# Side-chain chemistry at a minibinder interface with Campylobacter beta-lactamase

This site on Campylobacter beta-lactamase poses a problem of mixed chemistry. Its helices expose nonpolar side chains among many carboxylates, so a binder must cover the former while leaving the latter access to water or polar partners.

Target sequence: MRKFIFFALIATSLLGFDIDDFDKGINELNNGNLQKAYDIFSAGCEAKDELSCEELGLMYINGEVSEQMDTSLQKRSNIDIGVEFVMKSCDLGYLNACSDIVDLKKDIGDKLAPGVYENALTRYDELAAEYKDSGDQNATQAPAKNE

Starting minibinder, 64 residues: QKEVHSSPALVALGEVGKANRNPDGSDEEVQAVAEEAKKIAAASKDTEEQKQKMINLMDTFAMT

In the starting complex, binder helix 1 runs past target Leu51, Tyr94 and Tyr131, while helix 3 covers target Ile19, Phe22 and Ile26. All structures and outcomes here are computed, without experimental confirmation. Each variant is compared with the parent sequence, meaning the best design up to that point.

## Ala43Leu

With Ala43Leu, predicted binding deteriorates sharply. Binder Ala43, in helix 2, has no persistent target contact, and the leucine variant cannot be placed reliably. The larger side chain may disturb the binder's own fold, although the contacts offer no explanation.

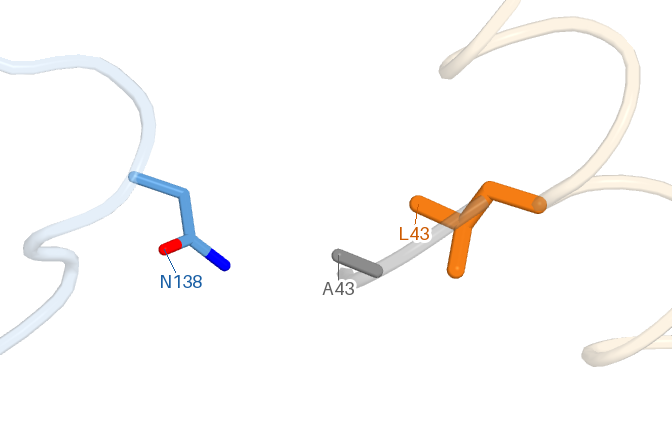
Ala43Leu laid onto the parent pose near target Asn138, with the old side chain gray, the new one orange and target residues blue. Here and below, any dashes link polar atoms that lie close in one sampled model; the discussion ignores those that don't recur across predictions.

## Ala43Ile

With Ala43Ile, the binder is expected to bind much less tightly. Again, no dependable pose emerges. Since differently branched side chains fare alike, size is the likelier problem, and alanine stays.

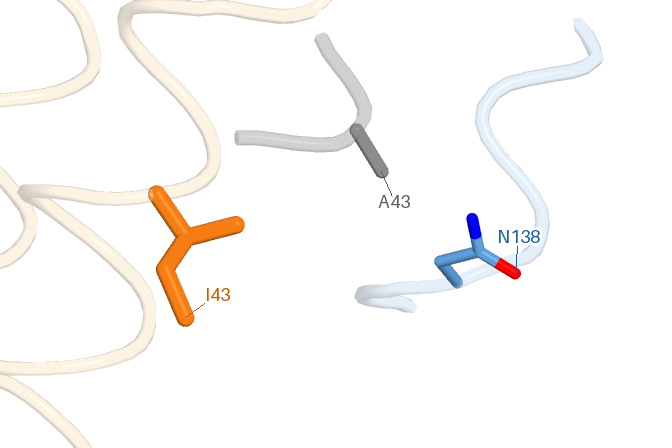
Ala43Ile laid onto the parent pose near target Asn138.

## Thr64Arg

The binder bearing Thr64Arg is predicted to stick far better than the parent sequence. The terminal threonine has no lasting contact, whereas arginine grazes target Asn30. Meanwhile, binder Val11 loses its packing against target Leu95, and binder Glu15 its hydrogen bond to target Asn96. These contacts do not explain so large a gain, though a positive charge plausibly suits the acidic surface. Arg64 is carried forward.

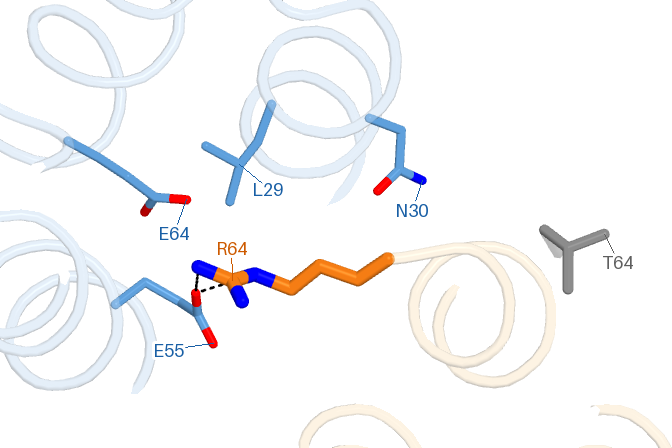
Thr64Arg, with the old binder laid onto the new pose, near target Leu29, Asn30, Glu55 and Glu64.

## Gly14Thr

With Gly14Thr, the modelled complex seems far more loosely bound. Binder Gly14, in helix 1, lightly meets target Tyr94 and Asn96; threonine holds no steady contact, and the binder adopts a different pose. The absence of a side chain probably lets the helix approach closely, and glycine is retained.

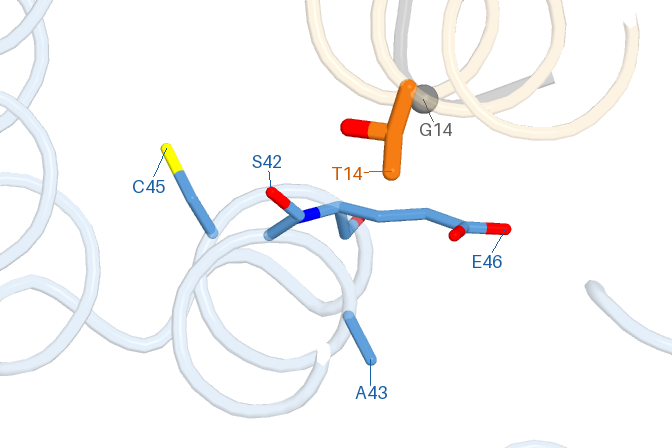
Gly14Thr, with the old binder laid onto the new pose, alongside target Ser42, Ala43, Cys45 and Glu46.

## Thr60Phe

As for Thr60Phe, the binder ends up binding far worse in the prediction. Thr60, in binder helix 3, hydrogen-bonds to target Asp23, rests against Ile26 and Asn27, and bonds through its backbone to Asn30. Phenylalanine leaves the pose uncertain, perhaps because it removes the hydroxyl and crowds a snug, partly polar site. Threonine stays.

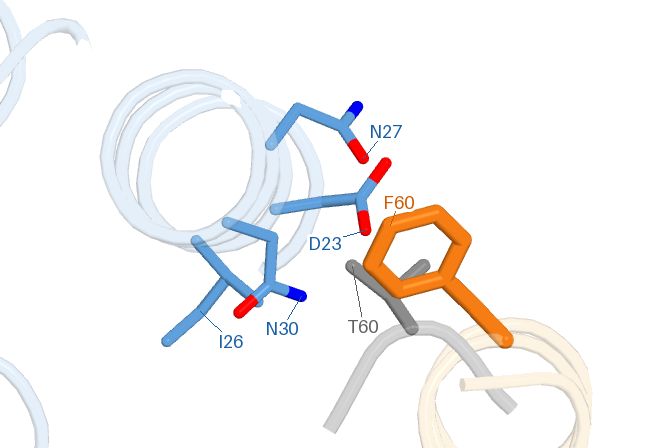
Thr60Phe beside target Asp23, Ile26, Asn27 and Asn30.

## Arg21Met

Arg21Met makes computed binding deteriorate greatly. In the parent sequence, this helix 1 arginine forms a salt bridge with target Asp100. Methionine is long but neutral, and the variant has no reliable placement, suggesting that the charge matters. Arginine is kept.

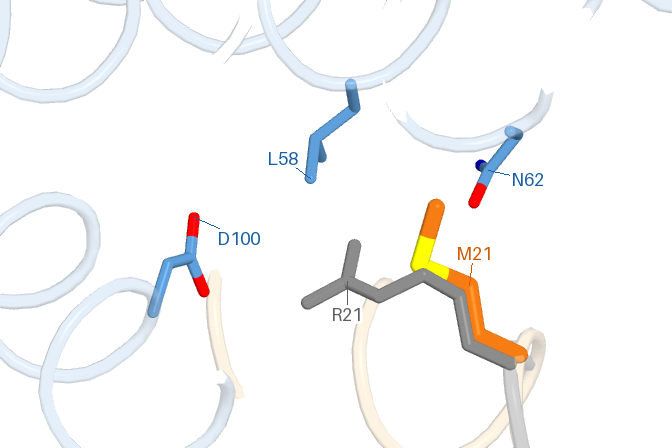
Arg21Met laid onto the parent pose near target Leu58, Asn62 and Asp100.

## Leu57Tyr

With Leu57Tyr, the binder is expected to hold far less tightly. Binder Leu57, in helix 3, nestles against target Ile19, Phe22 and Asp23, whereas tyrosine yields no trustworthy pose. Its rigid ring and hydroxyl may not fit a patch that accommodates a compact aliphatic group, and leucine remains.

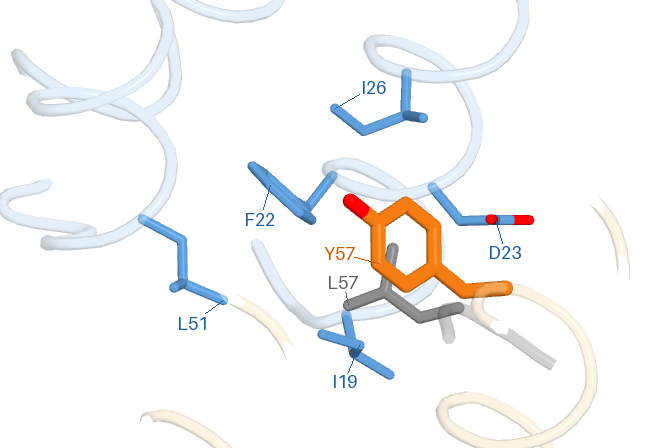
Leu57Tyr among target Ile19, Phe22, Asp23, Ile26 and Leu51.

## Glu15Asn

The binder bearing Glu15Asn is predicted to stick about as well as the parent sequence. Either residue at this helix 1 position only brushes target Asn96, so the charge appears dispensable. Binder Ser6 also loses its packing against target Leu95, at no evident cost. The change is not adopted.

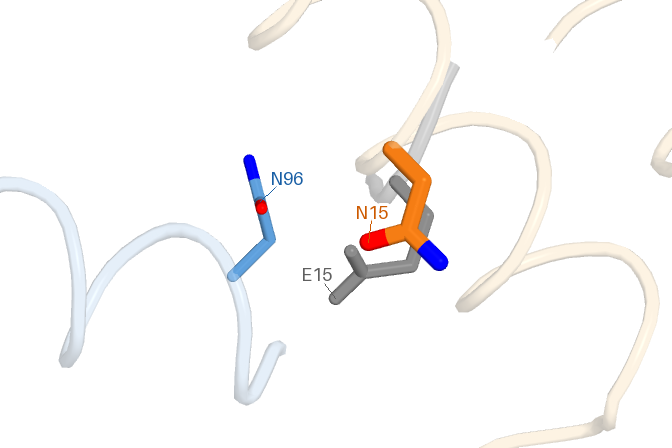
Glu15Asn beside target Asn96.

## Leu13Tyr

With Leu13Tyr, the computed complex seems much more loosely bound. Binder Leu13, in helix 1, lies against target Leu51; tyrosine keeps that contact and reaches Phe22 too. However, binder Lys53 and Thr60 lose packing against target Asp20 and Asp23, respectively. The ring may gain its local contact by unseating helix 3, and leucine is retained.

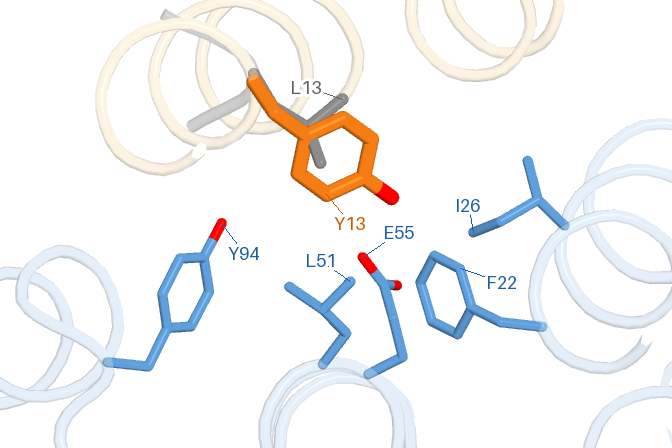
Leu13Tyr among target Phe22, Ile26, Leu51, Glu55 and Tyr94.

## Ser7Met

As for Ser7Met, the binder ends up with better predicted binding. At the start of helix 1, serine scarcely reaches target Tyr131, whereas methionine settles against it, as suits a flexible thioether beside an aromatic ring. Binder Lys2 gains a salt bridge to target Glu50 and binder His5 meets target Ile19, while binder Ser6 loses its contacts with target Gly93 and Leu95. The benefit may therefore include a rearranged N-terminal loop. Met7 joins the parent sequence.

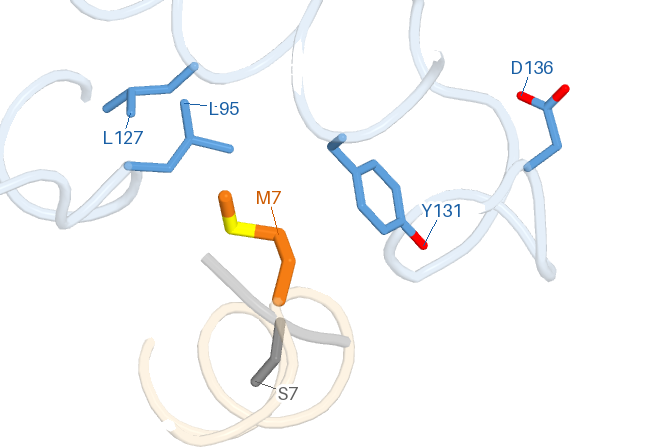
Ser7Met near target Leu95, Leu127, Tyr131 and Asp136.

## Asn20Arg

With Asn20Arg, modelled binding improves. The helix 1 asparagine only skims target Asn30, while arginine hydrogen-bonds to it, probably owing to its longer reach. Binder Pro8 also gains packing against target Asp136, and binder Lys18 a hydrogen bond to target Ser99. Arg20 is carried forward.

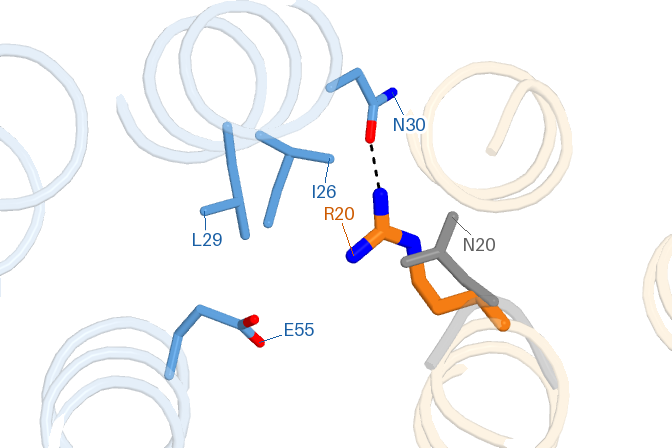
Asn20Arg near target Ile26, Leu29, Asn30 and Glu55.

## Phe61Leu

With Phe61Leu, the binder is expected to bind about as tightly. Binder Phe61, in helix 3, covers target Phe22 and Ile26. Leucine keeps only Ile26, and the backbone hydrogen bond from binder Leu10 to target Tyr94 disappears. A smaller hydrophobic group apparently suffices, but the parent sequence keeps phenylalanine.

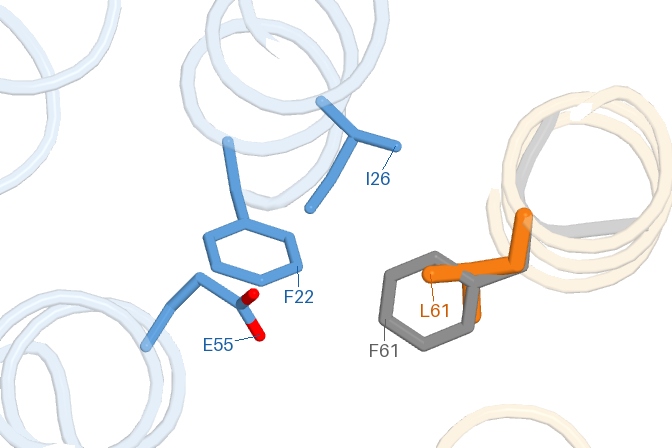
Phe61Leu beside target Phe22, Ile26 and Glu55.

## Lys53Met

The binder bearing Lys53Met sticks roughly as well as the parent sequence in the prediction. The helix 3 lysine forms salt bridges with target Asp18 and Asp20 and leans on Ile19. Methionine lies against the same residues without a charge. Its packing may offset the lost bridges, which often contribute little when exposed to water. Lysine stays.

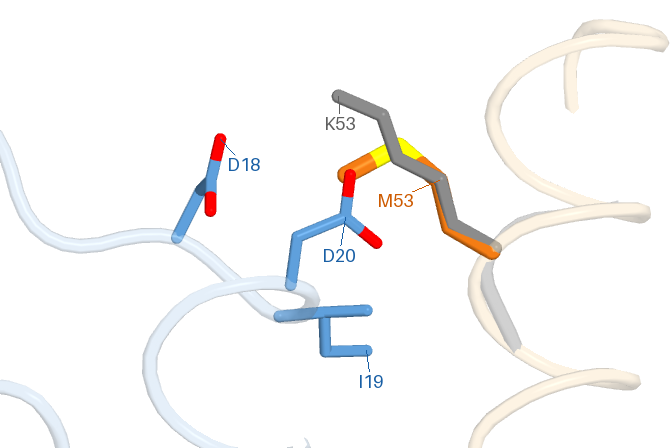
Lys53Met beside target Asp18, Ile19 and Asp20.

## Val11Glu

With Val11Glu, the modelled complex seems about as tightly bound. Binder Val11, in helix 1, has glancing contacts with target Leu95, Asn96 and Thr140; glutamate retains only the first. Binder Arg20 gains a salt bridge with target Glu55, but hydrogen bonds to target Tyr94 and Ser99 are lost. These shifts may cancel, and valine is kept.

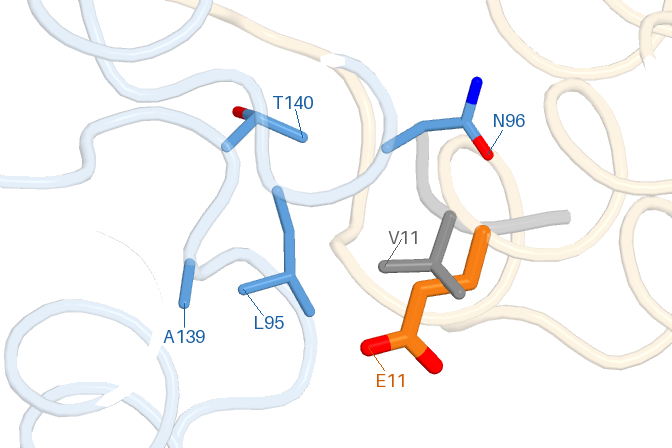
Val11Glu near target Leu95, Asn96, Ala139 and Thr140.

## Arg20Gln

As for Arg20Gln, the binder is predicted to end up binding worse. The hydrogen bond to target Asn30 fades to a marginal contact, much as with asparagine. Both neutral amides thus trail arginine, suggesting that its reach, its charge or both are useful. Arg20 remains.

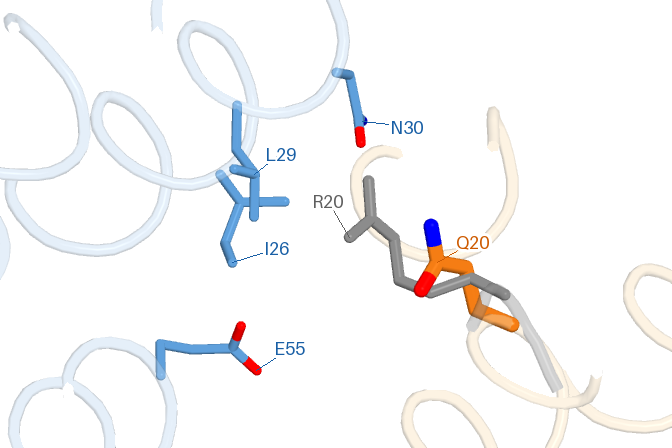
Arg20Gln near target Ile26, Leu29, Asn30 and Glu55.

## Val11Gln

With Val11Gln, computed binding is essentially unchanged. Glutamine sits more fully against target Leu95 than valine does, but binder Pro8 loses its packing against target Asp136, and binder Gly14 its backbone hydrogen bond to target Tyr94. As with glutamate, the position appears tolerant. The change is not adopted.

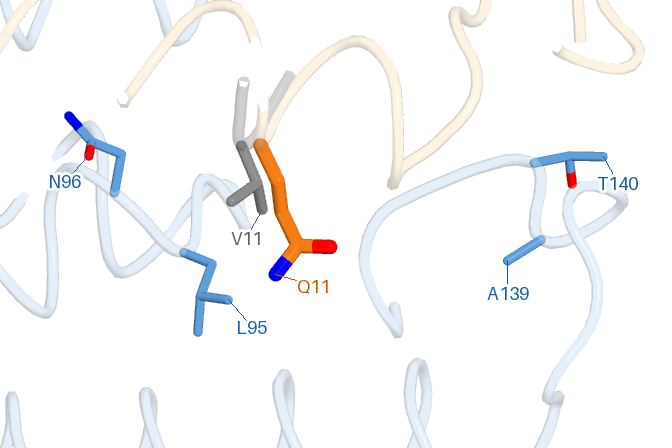
Val11Gln near target Leu95, Asn96, Ala139 and Thr140.

## The design combining Ser7Met, Asn20Arg and Thr64Arg

The best design overall carries these three changes. Its modelled interface is confident, and it is predicted to bind far better than the starting minibinder.

Final sequence: QKEVHSMPALVALGEVGKARRNPDGSDEEVQAVAEEAKKIAAASKDTEEQKQKMINLMDTFAMR

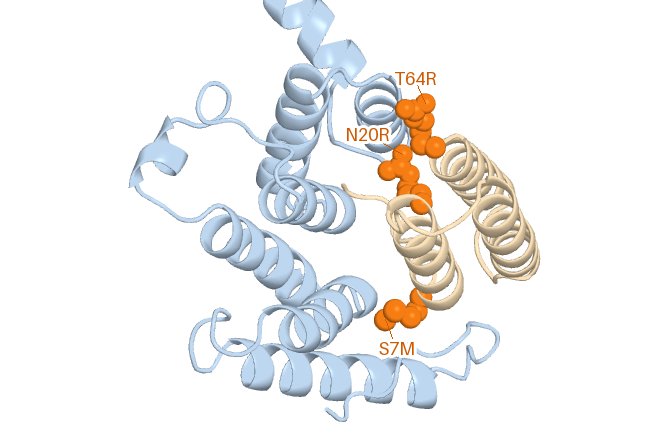
The final complex, with the target pale blue, the binder pale orange and the side chains changed from the start as orange spheres.

The predictions favor an interface shared between binder helices 1 and 3. On helix 3, they favor aliphatic Leu57 against target Ile19 and Phe22, small polar Thr60 beside target Asp23, and phenylalanine or leucine at position 61 over target Ile26. On helix 1, they favor Met7 against target Tyr131, Leu13 against target Leu51, and Gly14 where the backbone approaches target Tyr94. Arginine is preferred at binder positions 20, 21 and 64: in the final complex, Arg20 hydrogen-bonds to target Asn30 and Arg21 pairs with target Glu55 and Glu64, while the benefit of Arg64 has no clear contact behind it.

Binder positions 11, 15 and 53 tolerate the substitutions tried. The changes to avoid, according to the predictions, are aromatic rings at positions 13, 57 and 60, added bulk at 14 and 43, and neutral replacements for the arginines at 20 and 21.